# Reading a minibinder interface on a ferritin-like protein

The target is a bacterial ferritin-like domain-containing protein, and the sequence here may be one domain of it.

Target sequence: MTGAPGSSLVLRFLDDLRAAEAAGAAVVDAWVAVCPLPSLRGGLRTIAEREAGHAVLLEERLRELGGACHAAVPEMMRAAAVARFGSAAVPDEEKLAVVLARYPEEGAVRRPIAHVLERLDPDLETRELLGLVADGEGATVAWLRAYHASLRG

The site is mostly helical, with hydrophobic patches among several arginines. The binder has 67 residues and meets it through three helices and their connecting loops.

Starting binder: MDKELKELIEEFQKLFEKVVKDNLNPELAISLNLYARFIPMAVGVKEYDEELKEVARKLIKEIKEAL

This is the structural model for those sequences.
Amino acid sequence: MTGAPGSSLVLRFLDDLRAAEAAGAAVVDAWVAVCPLPSLRGGLRTIAEREAGHAVLLEERLRELGGACHAAVPEMMRAAAVARFGSAAVPDEEKLAVVLARYPEEGAVRRPIAHVLERLDPDLETRELLGLVADGEGATVAWLRAYHASLRG
Amino acid sequence: MDKELKELIEEFQKLFEKVVKDNLNPELAISLNLYARFIPMAVGVKEYDEELKEVARKLIKEIKEAL
Repeated sequence: MTGAPGSSLVLRFLDDLRAAEAAGAAVVDAWVAVCPLPSLRGGLRTIAEREAGHAVLLEERLRELGGACHAAVPEMMRAAAVARFGSAAVPDEEKLAVVLARYPEEGAVRRPIAHVLERLDPDLETRELLGLVADGEGATVAWLRAYHASLRG
Repeated sequence: MDKELKELIEEFQKLFEKVVKDNLNPELAISLNLYARFIPMAVGVKEYDEELKEVARKLIKEIKEAL
């Protein structure tokens, strides 16, 4: 057996985060396709690949623990986000502001993963995976925040 | 942007943060993560805004009932 069953809440979280990362990569890919600023496009391409990679790793861990991919971002929300970020009519500064509004303080992006690590105490392999995923999300937000600030100032 | 939708999303975000920060209901917090990540991203696309209002109203009601 490649993995022991995890708790139902840990499995649910892995599945939800996997789905969120995969859909996030698709939204960022749509943004890359219409982004006119080369330096922003370079960062966005890197972010999309990181989110897609996170989704793959989370899916693999989910399967190893005996779970399956059941979660999905509701199609209307995914479609709306893709339409918004994939529109050349929406300025990049507005897209950045939308993303950053989700994270009003530095720790906000890490909080859902920190909650799971603290409260659900997953196995050591899952703990390290989630910790590094959280670090990647933190780096993404920090880079976007700095870029957004550079456009304003 | 639709003012009512903006207000609903802000209320949802405040309530979601309260659920997570106060550790009031781990199952609820986990079930809301996809919505917390994607509702703000979906706002302002005219074709979807009315449906998004209904989603937000439902989520706010569910959180308030759980608190």

All structures and binding effects here are computed, and none is measured experimentally. Each mutant is compared with the parent, meaning the best design so far. Mutations always refer to the binder.

## 1. E27I, A36D, R37Y and E51K

Is a mutant with E27I, A36D, R37Y and E51K a stronger or weaker binder than the parent?

Prediction: Weaker, so the parent stays. In helix 2, R37 loses its salt bridge to target E137, and the tyrosine rests against target R102, which gains a salt bridge from D36. Positions 27 and 51 still touch target L9 and M76, while binder K21 loses target E105 and R111. No single mutation can be blamed.

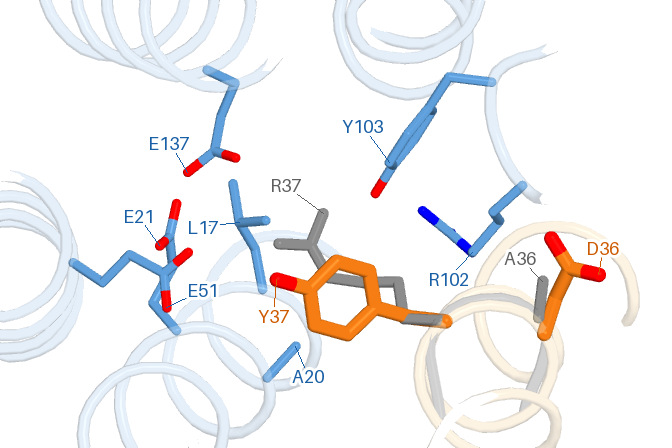
R37Y and A36D near target R102 and E137, with old side chains gray, new ones orange and target residues blue. Here and below, any dashes link polar atoms that lie close in one sampled model; the text counts only contacts that most of the models share.

## 2. L34I

Does L34I push affinity up or down?

Prediction: Up, and L34I is carried forward. The helix 2 leucine lies against target D16, A20 and V73; isoleucine keeps D16 and V73. Its branch nearer the backbone may fit this surface better, though the contacts alone do not explain the gain.

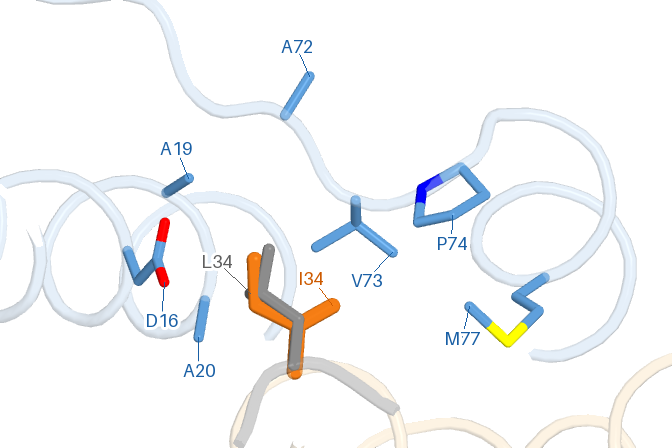
L34I beside target D16, A20 and V73.

## 3. F16Q, N33S, F38W and V43L

If we introduce F16Q, N33S, F38W and V43L, should the binder improve?

Prediction: No, expect a large decline. In helix 2, W38 leaves target A20 and reaches G24, V27 and A81. L43 keeps the backbone hydrogen bond to target R84, and positions 16 and 33 make little or no contact before or after. Links to target R111, H115 and V116 are lost elsewhere. The bulky tryptophan may shift the binder, but its effect is not isolated.

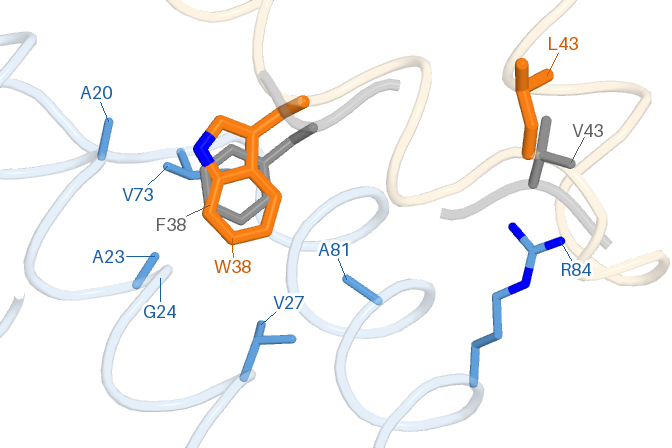
F38W and V43L with target A23, V27, V73 and R84.

## 4. Y48F

Which better describes Y48F: stronger than the parent, or weaker?

Prediction: Neither; it binds about equally, and the parent stays. Either ring at this loop position covers target M76, A79 and A80, suggesting that the hydroxyl adds little on this nonpolar patch.

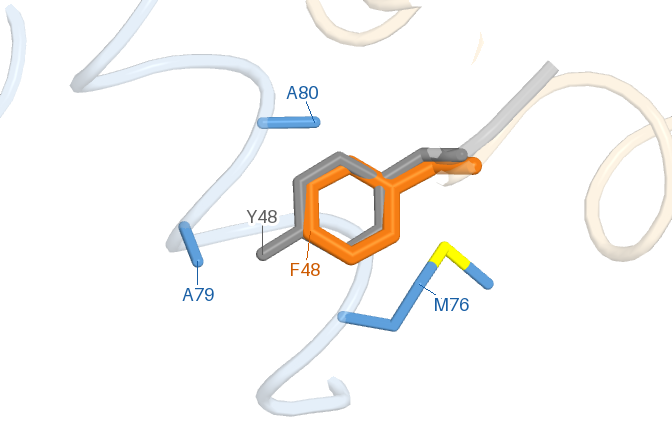
Y48F against target M76, A79 and A80.

## 5. A29N, A42F, E51M and L52F

Which way do A29N, A42F, E51M and L52F move affinity?

Prediction: Sharply down, with no reliable model of the complex. In the parent, A29 grazes target H115, while A42, E51 and L52 gather around target M76 and M77. Two new rings might crowd that patch, but there are no trustworthy new contacts to confirm it.

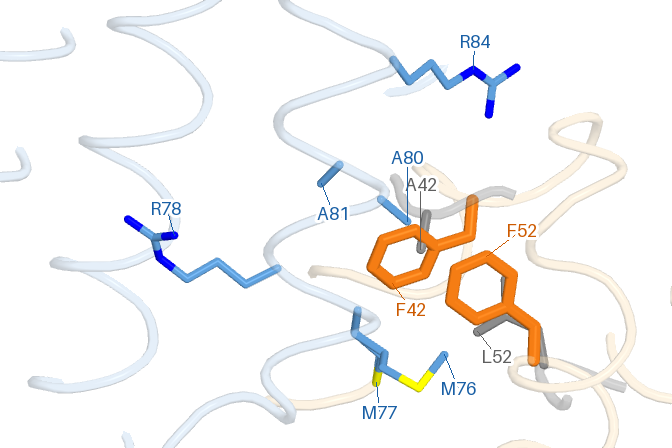
A42F and L52F near target M76, M77 and A80.

## 6. A42V

Should we expect A42V to improve the binder?

Prediction: No, expect no meaningful change. This helix 2 alanine touches target M77, and valine adds target A80 and A81. Other contacts rearrange, including loss of binder P40's backbone hydrogen bond to target R84, so gains and losses may cancel.

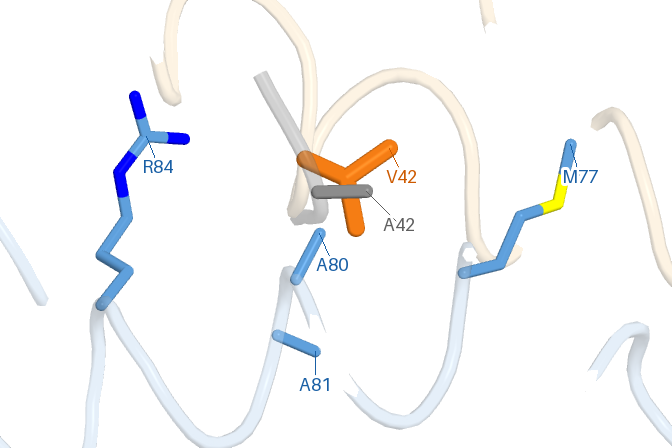
A42V among target M77, A80, A81 and R84.

## 7. N23S

Is the N23S mutant a stronger binder or a weaker one?

Prediction: Stronger, and N23S joins L34I in the parent. In the loop after helix 1, asparagine hydrogen-bonds to target H115 and R119 and leans on the latter. Serine makes a backbone hydrogen bond with target H115, and binder P26 now reaches target L120. The smaller side chain may let this corner settle more comfortably.

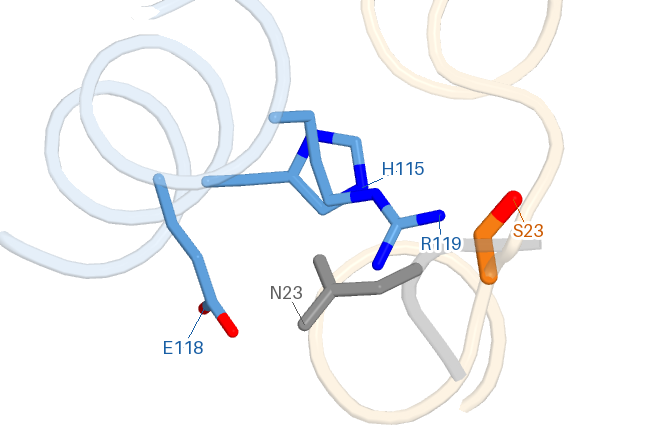
N23S near target H115, E118 and R119.

## 8. E51V

Does E51V raise or lower affinity?

Prediction: Neither, it seems. Glutamate and valine both touch target M76 from helix 3, which suggests that this contact does not depend on charge.

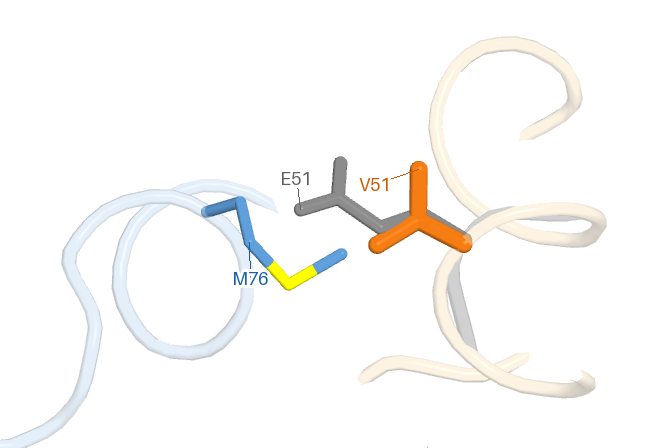
E51V next to target M76.

## 9. Q13L

Would Q13L make the binder better?

Prediction: No, expect much the same binding. The helix 1 glutamine hydrogen-bonds to the backbone of target A101. Leucine cannot, and rests against target R102 instead. With several other contacts shifting too, the exchange appears even.

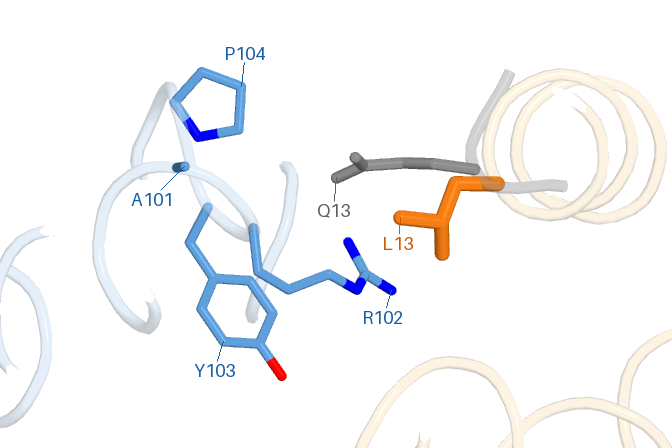
Q13L beside target A101 and R102.

## 10. E27W, S31Q, A42W and E51W

Do E27W, S31Q, A42W and E51W give a stronger or weaker binder?

Prediction: A far weaker one, which cannot be placed on the target with confidence. In the parent, these positions lie by target L9, R12, M77 and M76, respectively. Three tryptophans may be too bulky for the interface, though the individual effects are unknown.

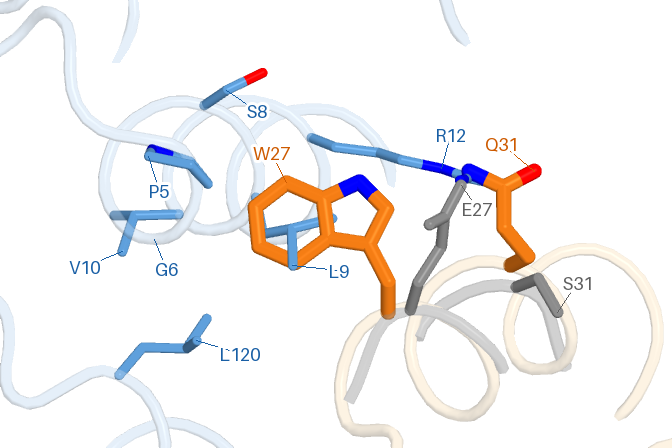
E27W and S31Q laid onto the parent's pose, near target L9 and R12.

## 11. L52S

Does affinity go up or down with L52S?

Prediction: Far down, and the bound arrangement becomes uncertain. The helix 3 leucine nestles against target M76 and M77, whereas small, polar serine offers methionines little hydrophobic surface. This lone mutation shows that the position matters, probably for covering that patch and perhaps also for the binder's own fold.

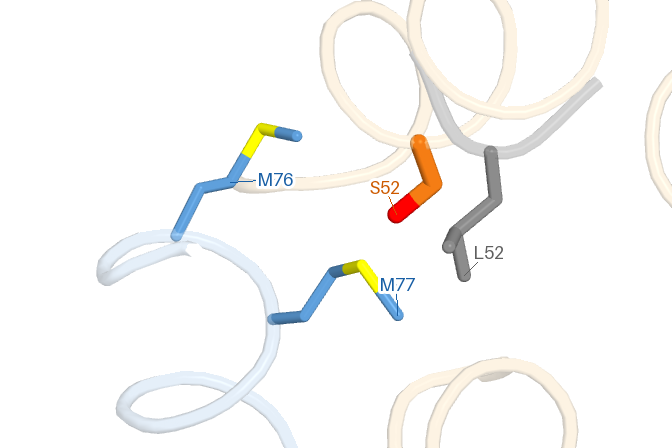
L52S beside target M76 and M77.

## 12. Q13G

If we introduce Q13G, should binding improve?

Prediction: No, expect little change. Glycine gives up the hydrogen bond to target A101 and makes no lasting contact. As with Q13L, that bond appears dispensable.

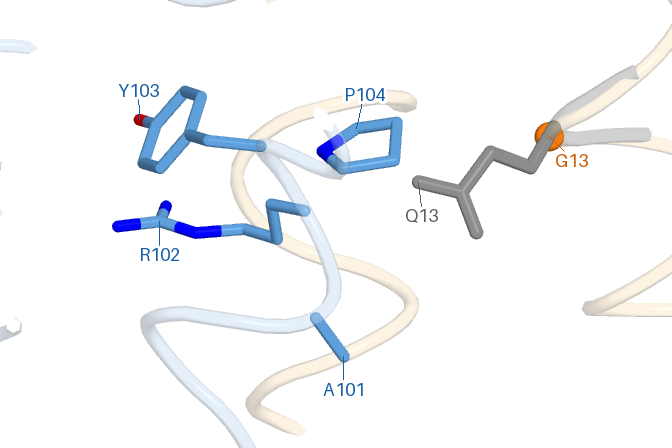
Q13G near target A101 and R102.

## 13. P26F

Which describes P26F better: stronger binding or weaker?

Prediction: Neither; it roughly matches the parent. Early in helix 2, proline touches target L9, R119 and L120. Phenylalanine trades target L9 for H115 and V116, while binder E17 and V20 lose target R111, possibly offsetting the wider coverage.

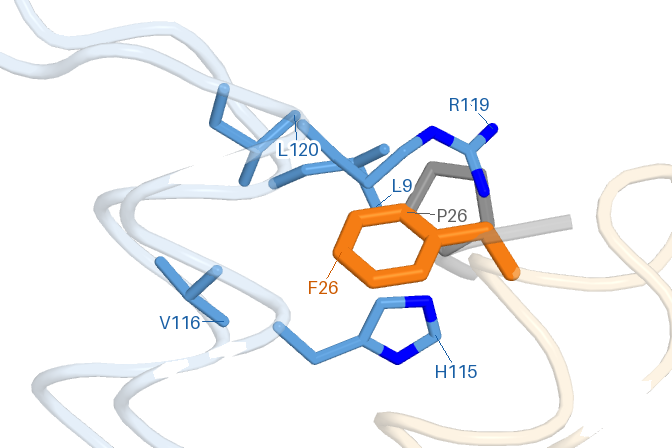
P26F among target L9, H115, V116, R119 and L120.

## 14. K21Q

Does K21Q push affinity higher or lower?

Prediction: Neither direction, it seems. The helix 1 lysine forms a salt bridge with target E105 but also lies against positively charged target R111. Glutamine keeps the R111 contact and removes both attraction and repulsion, which may balance out.

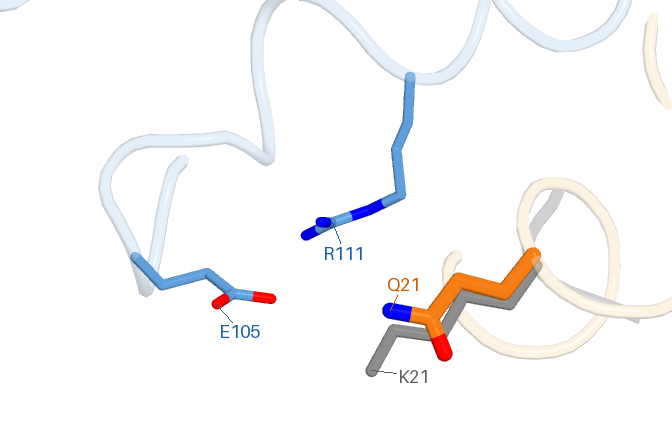
K21Q with target E105 and R111.

## 15. V45L

Should V45L improve the binder?

Prediction: No, expect no real difference. The loop valine sits against target A80 and R84, while leucine only brushes target A80 and A83. Close packing here seems to contribute little.

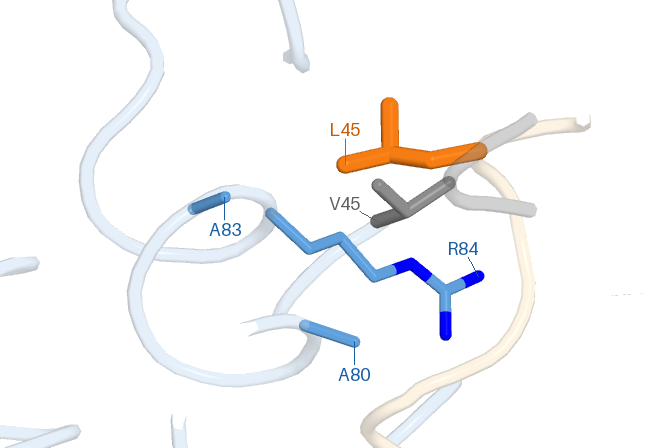
V45L near target A80, A83 and R84.

## 16. V20I, L24I, E27L and F38I

Is a mutant with V20I, L24I, E27L and F38I stronger or weaker than the parent?

Prediction: Weaker. I20 adds target P112, I24 settles against target R119, and L27 keeps target L9. I38 retains target V73 and M77 but loses A20 and A23, and binder S23 loses its bond to target H115. The missing ring is a plausible cause, but it is not tested alone.

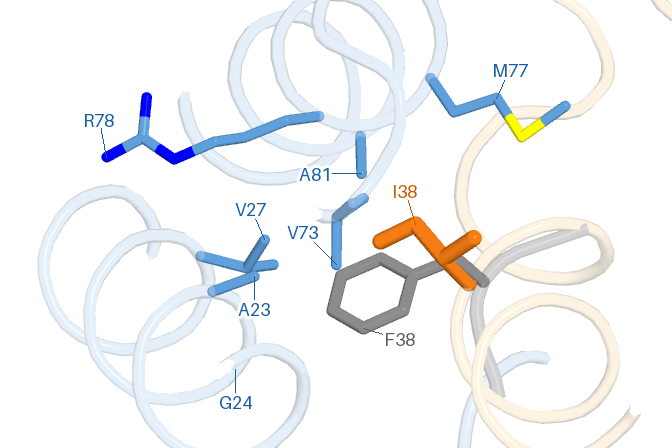
F38I near target A23, V73 and M77.

## 17. K21E, I30V, I39E and L52F

Do K21E, I30V, I39E and L52F move affinity up or down?

Prediction: Steeply down. E21 loses target E105 and R111, and the shorter V30 in helix 2 loses target V116. E39 barely reaches target M77, where isoleucine makes a hydrophobic contact. F52 keeps both target methionines and adds A80. Lost packing and a charge beside a nonpolar patch may each contribute.

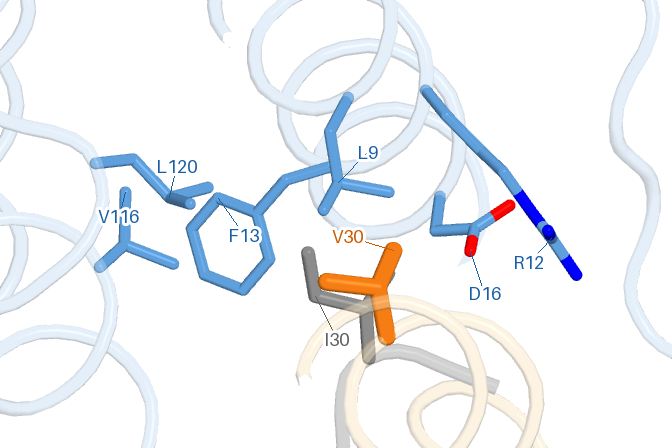
I30V among target L9, R12, F13 and V116.

## 18. R37E

If we introduce R37E, should we expect improvement?

Prediction: No, expect no meaningful change. Arginine's salt bridge to target E137 gives way to glutamate lying against target R102, and binder A36 takes over the backbone hydrogen bond to that residue. Since charge reversal is tolerated, losing the bridge is unlikely by itself to explain mutant 1.

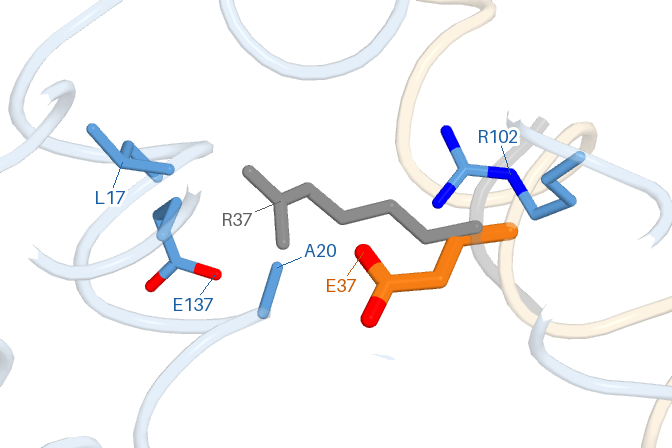
R37E near target R102 and E137.

## 19. L24D, P26V, S31D and V43A

Do L24D, P26V, S31D and V43A make a stronger or weaker binder?

Prediction: A stronger one, and all four are kept. Where L24 and S31 only graze target R119 and R12, the aspartates form salt bridges with them. V26 trades target L9 for H115 and V116, and A43 keeps the backbone hydrogen bond to target R84. Pairing acids with arginines may drive the gain, but no mutation can take the credit alone.

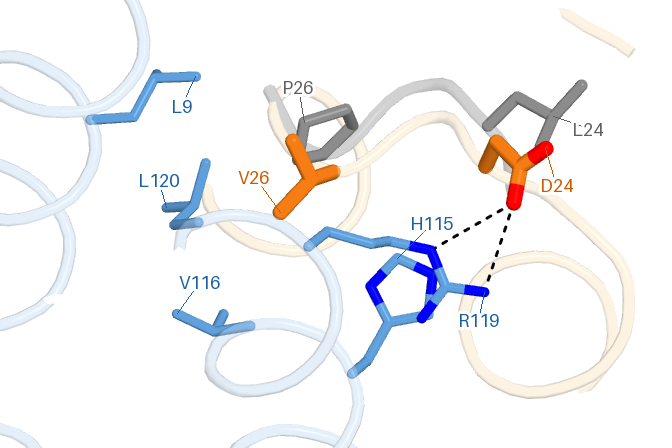
P26V and L24D with target H115, V116, R119 and L120.

## What this target wants from a binder

The best design overall carries N23S, L24D, P26V, S31D, L34I and V43A. It is predicted to bind far better than the start, with a confidently modelled interface.

Final binder: MDKELKELIEEFQKLFEKVVKDSDNVELAIDLNIYARFIPMAAGVKEYDEELKEVARKLIKEIKEAL

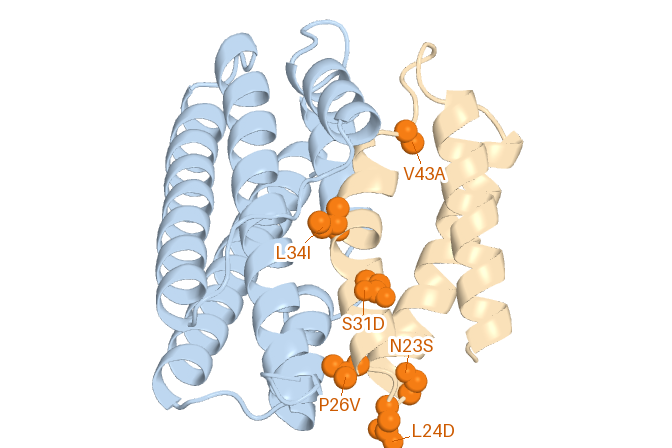
The final complex, with the target pale blue, the binder pale orange and side chains that differ from the start as orange spheres.

The predictions favor a hydrophobic face built from binder helices 2 and 3. The clearest evidence is for leucine at 52, against target M76 and M77, and isoleucine at 34, against target D16 and V73. Binder I30 and F38 extend this face, although they are changed only in groups. Either tyrosine or phenylalanine serves at 48.

Near target H115, the predictions favor small, polar serine at binder position 23. As a set, they also favor aspartates at 24 and 31 facing target R119 and R12, valine at 26, and alanine at 43, where the bond to target R84 runs through the backbone.

Binder positions 13, 21, 37, 45 and 51 tolerate the single mutations tried, as does 42 with valine, without predicted gain. The predictions argue against a small polar residue at 52. Less specifically, they disfavor combinations that put large rings at 42, replace F38, or shorten I30 while placing a charge at 39.